The target is a DUF7660 domain-containing protein from Bacillota.

Target sequence: MDWYEIIENVSNKQQFLDFVNLLSADFKKNRDEWENKSIDEFLLGIEGWVESMEGFFENSGLETPQNIDWNFLSMMLYVGKIYE

Starting binder: SVAYLASLPPEERRRERTGIRRKINLVIELNKLLLLKLEKQGAPQGKIQRVIDFIAALEAEDAAVAQ

Predicted structure:
Amino acid sequence: MDWYEIIENVSNKQQFLDFVNLLSADFKKNRDEWENKSIDEFLLGIEGWVESMEGFFENSGLETPQNIDWNFLSMMLYVGKIYE
Amino acid sequence: SVAYLASLPPEERRRERTGIRRKINLVIELNKLLLLKLEKQGAPQGKIQRVIDFIAALEAEDAAVAQ
Repeated sequence: MDWYEIIENVSNKQQFLDFVNLLSADFKKNRDEWENKSIDEFLLGIEGWVESMEGFFENSGLETPQNIDWNFLSMMLYVGKIYE
Repeated sequence: SVAYLASLPPEERRRERTGIRRKINLVIELNKLLLLKLEKQGAPQGKIQRVIDFIAALEAEDAAVAQ
């Protein structure tokens, strides 16, 4: 599954709801592939990435998003799986 | 690092290797996402090439850790 393609295509509410459903199913089916397996770890992963995300965007030559959209929300949730 | 992994007991080494690879693969996936965004925006080839090169370096790092 190419998560980067799925996330790039999330641009509205229904696509976001579908994405959240897919990510939830991934946790149930592929739990062993998740670094962050508790709610606390997941939330702290999101916090850590958002705190330092400017470096990620600037390193790739993109502006850090000034407004939060459905694409960004999906990216934020996805990093909660692994980031710590 | 490869040296750090070699310093660990076998069971712990396997777990640490898996964690390192997950982190590398997250960064690869996020950079592939950025690459798609740059391409859609018609960004200059120099910016696109920098991201392509970075992904390749990360893939090489992942392969080295996998050994």

All structures and outcomes here are computed, and none has been measured experimentally.

## E29F and L34S

What happens when the binder's second helix takes the swaps E29F and L34S? A large loss is predicted against the starting design, which remains the reference. Binder Glu29 hydrogen-bonds to the backbone of target Trp3 and Tyr4, while Leu34 nestles against target Phe56, Phe57, Ser60 and Leu62. Phenylalanine cannot make those bonds and serine offers little nonpolar surface, though the mutant cannot be placed reliably enough to confirm either explanation.

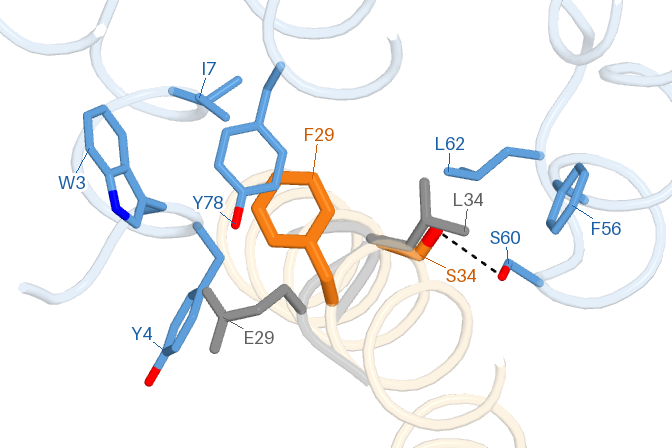
E29F and L34S, with old side chains gray, new ones orange, and target residues including Trp3, Tyr4 and Phe56 blue. Throughout, dashed lines are the polar contacts of just the one model drawn; the description keeps to bonds found in a majority of the models.

## K37W and L38G

How about K37W with L38G? The pair is predicted to be strongly deleterious. Binder Lys37 forms a salt bridge with target Glu8 and a hydrogen bond with Asn71, and both original residues touch target Leu62. The mutant's position is uncertain, but tryptophan removes the charge and glycine probably loosens the helix.

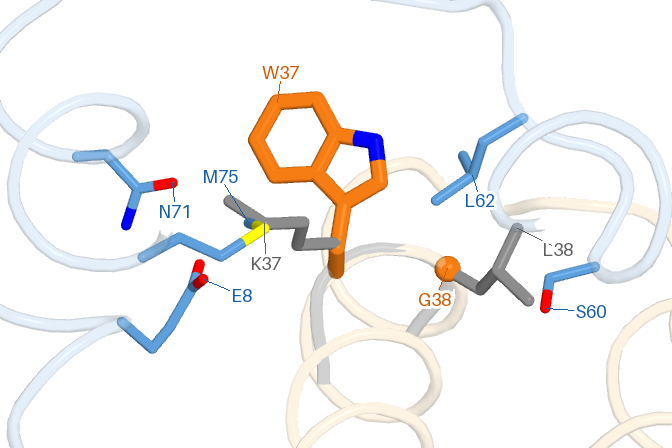
K37W and L38G overlaid on the reference, near target Glu8, Leu62 and Asn71.

## L36Q and K37R

Does the binder tolerate L36Q with K37R? This mutant underperforms badly in silico, with no dependable binding arrangement. Binder Leu36 lies against target Tyr4, Glu5 and Glu8, where polar glutamine may fit poorly. Arginine keeps the charge of Lys37, but perhaps not its geometry toward target Asn71.

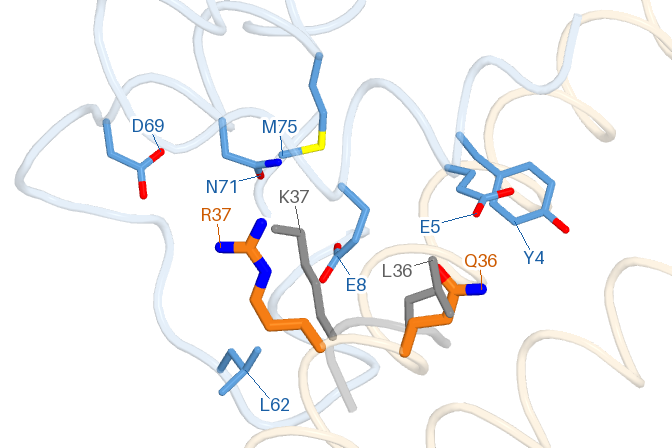
L36Q and K37R beside target Tyr4, Glu8 and Asn71.

## R22P and L33R

What should we expect from R22P and L33R? Predicted binding is sharply reduced. Binder Arg22 pairs with target Glu35 and hydrogen-bonds to the backbone of target Asp32 and Glu33; binder Leu33 sits among target Tyr4, Ile7, Glu8 and Met75. With no trustworthy model of the new contacts, we can only infer that proline disturbs the helix or arginine buries a charge.

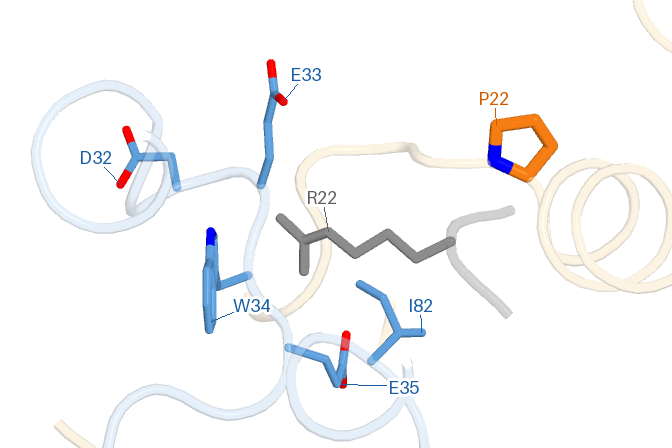
R22P overlaid on the reference, near target Asp32, Glu33 and Glu35.

## L26W and L34M

Can other hydrophobic residues replace leucine, as in L26W and L34M? These swaps are expected to hurt greatly. Binder Leu26 fits against target Tyr78, Val79, Ile82 and Tyr83, and Leu34 against the patch around target Phe56. Tryptophan may be too bulky, although the mutant's placement is too doubtful to tell.

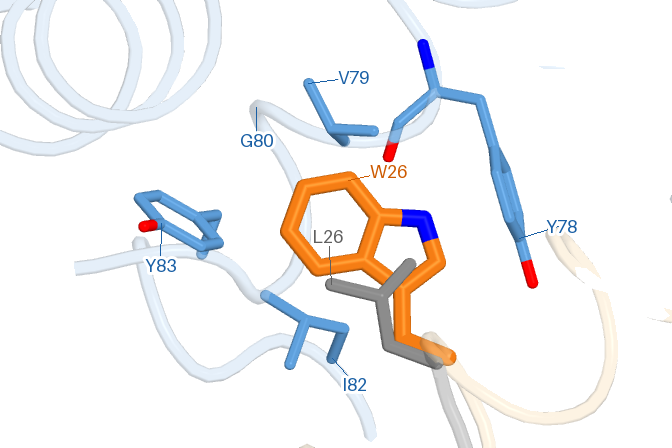
L26W overlaid on the reference, among target Tyr78, Val79, Ile82 and Tyr83.

## N31Q and K37M

Where do N31Q and K37M lead? They bring a predicted loss. Binder Asn31 grazes target Phe56 and Ser60, whereas Gln31 finds no lasting partner. Met37 trades lysine's polar bonds for packing against target Phe57, Pro65, Phe72 and Met75. The binder shifts and its Lys23 loses a salt bridge to target Glu84, so the new packing apparently fails to compensate.

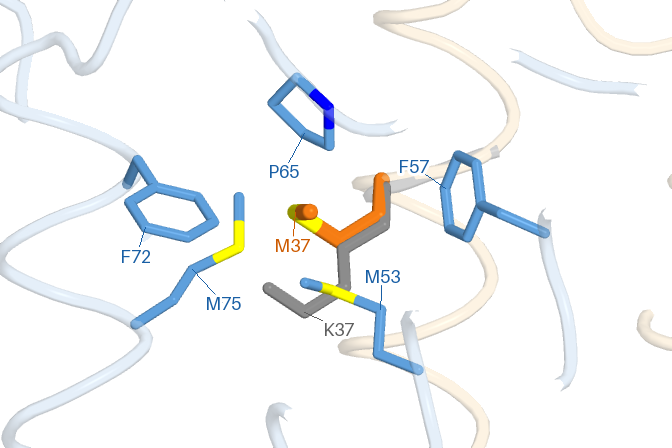
K37M near target Phe57, Pro65, Phe72 and Met75, with the reference binder superimposed.

## G19K

What does adding a side chain through G19K do? It is predicted to be beneficial, and this mutant becomes the reference. Binder Gly19 hardly reaches target Glu35, while lysine rests against it. A positive charge plausibly suits this acidic neighbor, though no salt bridge is modelled, and lysine also favors a helix more than glycine does.

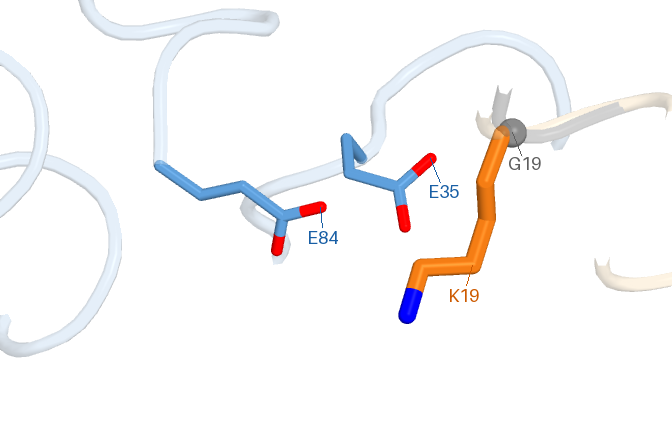
G19K beside target Glu35 and Glu84.

## L36W and K47L

How does L36W fare alongside K47L, in the third helix? The result is a large predicted loss, with no reliable placement. Binder Lys47 only brushes target Gly61, whereas Leu36 packs against target Tyr4, Glu5 and Glu8. Crowding by tryptophan is a reasonable guess, but the effects cannot be separated.

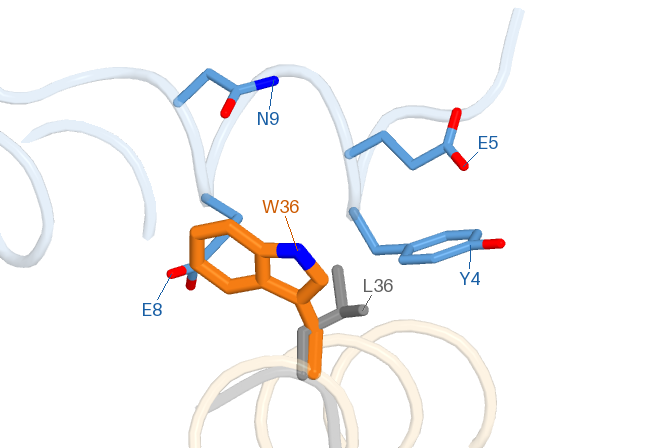
L36W overlaid on the reference, near target Tyr4, Glu5 and Glu8.

## K23R and E29D

Do K23R and E29D matter, given that both preserve charge? Predicted binding is improved, and both join the reference. Binder Lys23 by now only skims target Ile82, while Arg23 leans on target Tyr83. The shorter Asp29 hydrogen-bonds to target Tyr78 instead of the Tyr4 backbone. Either contact may outweigh the salt bridge lost between binder Lys37 and target Glu8.

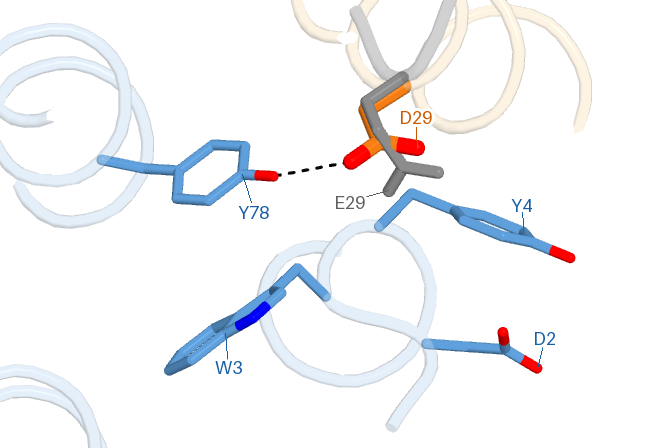
E29D with target Trp3, Tyr4 and Tyr78.

## V27F and F54V

What if one ring is added and another removed, through V27F and F54V? The mutant outperforms the reference in silico and replaces it. Neither original residue consistently touches the target. Binder Phe27 now meets target Trp49, Phe56 and Tyr83, while Val54, in the third helix, just grazes target Asn59 and Ser60. Aromatic packing is a plausible explanation, though neither swap is tested alone.

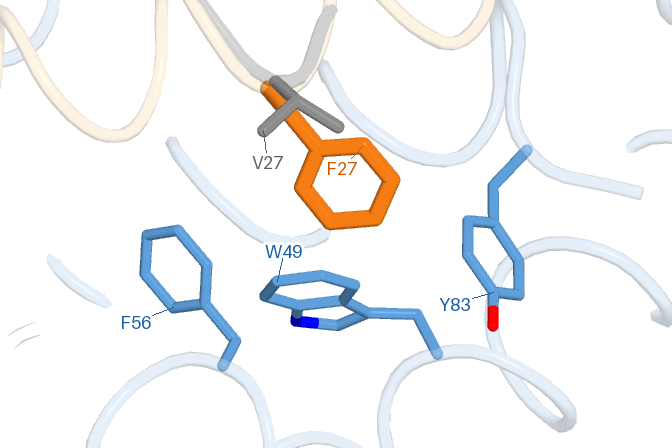
V27F among target Trp49, Phe56 and Tyr83.

## R22N and K32L

What follows from removing positive charge with R22N and K32L? The pair is expected to hurt severely. The binder sits differently: Asn22 lies by target Ser60, Gly61 and Leu62, away from arginine's acidic partners, and Leu32 lacks lysine's contact with target Tyr4. Losing the salt bridge to target Glu35 may remove an anchor.

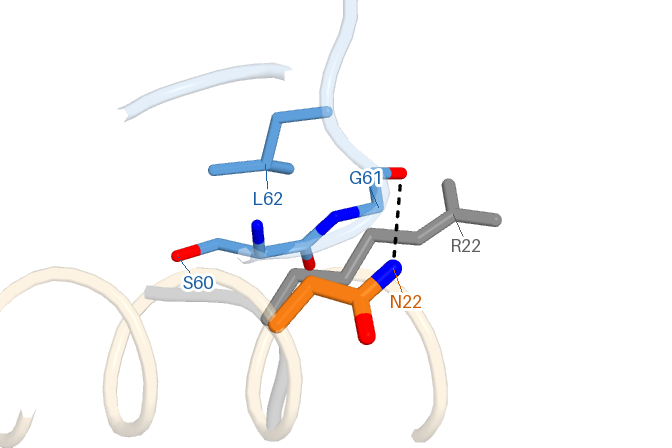
R22N near target Ser60, Gly61 and Leu62, with the reference binder superimposed.

## L30K

And adding positive charge with L30K? That is predicted to be highly deleterious. Binder Leu30 occupies a hydrophobic patch formed by target Trp49, Phe56, Met75 and Val79. In a rearranged complex, Lys30 instead touches target Ile82 and pairs with Glu35, suggesting that the patch cannot accommodate its charge.

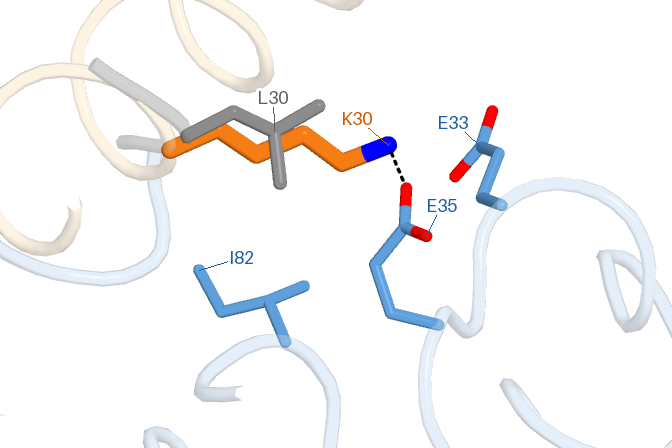
L30K near target Glu35 and Ile82, with the reference binder superimposed.

## L33V and K37Q

How do the shorter side chains of L33V and K37Q perform? They yield a predicted gain and enter the reference. Binder Val33 keeps leucine's contacts with target Ile7 and Glu8, and touches Tyr4 in place of Met75. Gln37 preserves the hydrogen bond to target Asn71, so charge seems dispensable here. Binder Lys40 also gains a hydrogen bond to target Asn9.

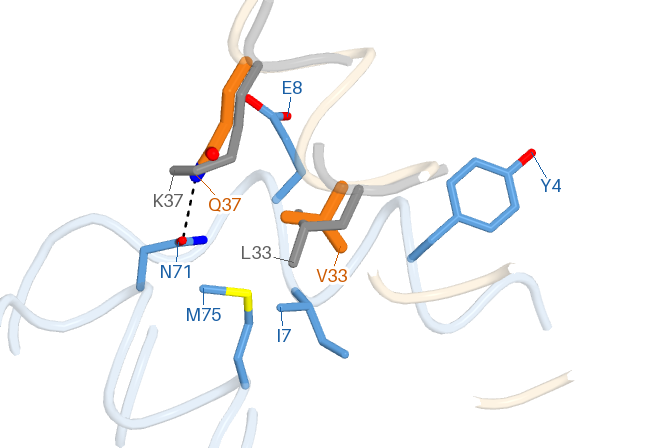
L33V and K37Q beside target Tyr4, Ile7, Glu8 and Asn71.

## F27N and D29F

Suppose the ring moves along the helix, through F27N and D29F? Predicted binding is greatly reduced. Binder Asn27 scarcely reaches target Phe56 and loses Tyr83. Phe29 packs against target Trp3, Tyr4, Ile7 and Tyr78, but gives up aspartate's hydrogen bond. Binder Lys19 and Arg22 also shed contacts, so the added packing seems a poor exchange.

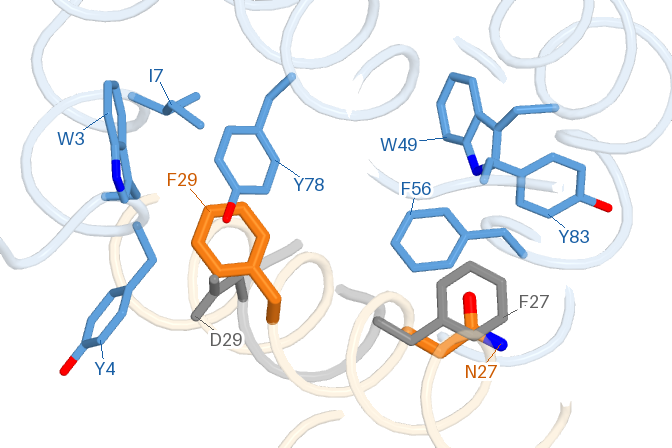
F27N and D29F with target Trp3, Tyr4, Phe56, Tyr78 and Tyr83.

## F27Y and L30F

What comes of enlarging central residues with F27Y and L30F? The mutant underperforms in silico. Binder Tyr27 gains a hydrogen bond to target Trp49 but leaves Tyr83, and Phe30 extends to target Tyr78 and Val79. Meanwhile binder Asp29 loses its hold on Tyr78, and Leu26 on Val79. The larger residues may be displacing useful neighbors.

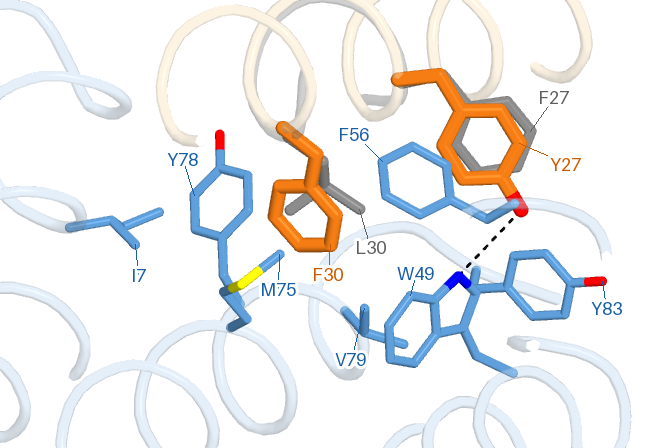
F27Y and L30F among target Trp49, Phe56, Tyr78 and Val79.

## K32W and L38Y

Would the aromatic swaps K32W and L38Y suit this surface? A heavy loss is predicted. Binder Lys32 and Leu38 rest on target Tyr4 and Leu62, respectively. Trp32 has no stable partner and Tyr38 merely brushes target Glu35, so the rings may be too large for the original fit.

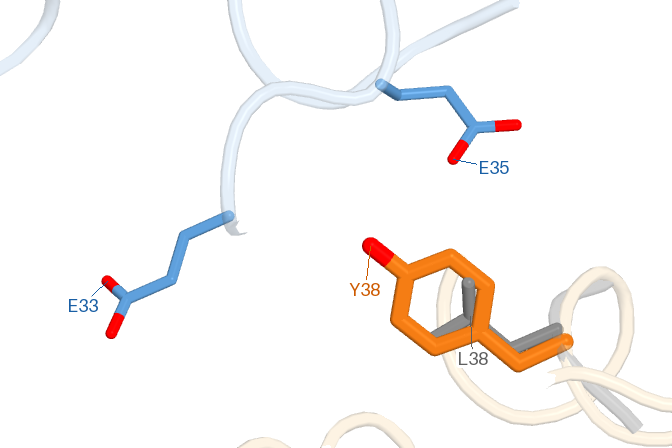
L38Y near target Glu33 and Glu35, with the reference binder superimposed.

## V33N

Can a polar residue of similar size serve, as in V33N? The swap is predicted to be strongly deleterious. Binder Val33 contacts target Tyr4, Ile7 and Glu8, whereas Asn33 ends up against target Tyr83. Binder Lys40 also loses its bond to target Asn9. Position 33 appears to need a nonpolar side chain.

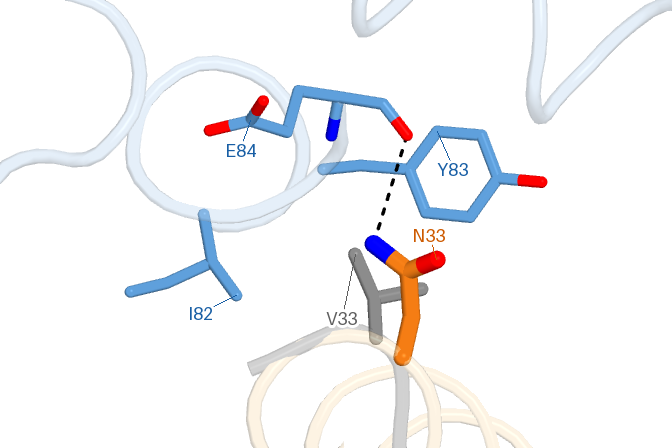
V33N near target Ile82, Tyr83 and Glu84, with the reference binder superimposed.

## What the target wants

The best design carries G19K, K23R, V27F, E29D, L33V, K37Q and F54V, and far outperforms the start in silico.

Its sequence is: SVAYLASLPPEERRRERTKIRRRINLFIDLNKVLLLQLEKQGAPQGKIQRVIDVIAALEAEDAAVAQ

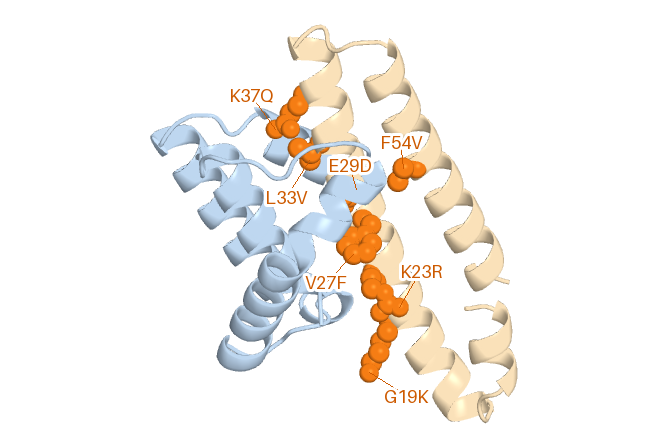
The final complex, with the target pale blue, the binder pale orange, and side chains that differ from the start as orange spheres.

The predictions favor a hydrophobic stripe along the binder's second helix. Leu26, Phe27, Leu30 and Leu34 cover the target's aromatic-rich surface, Val33 and Leu36 meet the region around target Tyr4, and Leu38 rests on target Leu62.

Around that stripe, they favor well-placed polar groups: binder Lys19 and Arg22 by target Glu35, a short hydrogen-bond acceptor at 29 for target Tyr78, a hydrogen-bonding residue such as glutamine at 37 for target Asn71, and the retained Lys40 beside target Glu8 and Asn9.

Single swaps argue most clearly against charge at binder position 30 and polarity at 33. Paired swaps suggest, less directly, keeping Arg22 and avoiding helix breakers or large rings at 26, 29, 30, 32 and 36 through 38. Extra packing is not expected to help when it costs neighboring residues their hydrogen bonds and fit.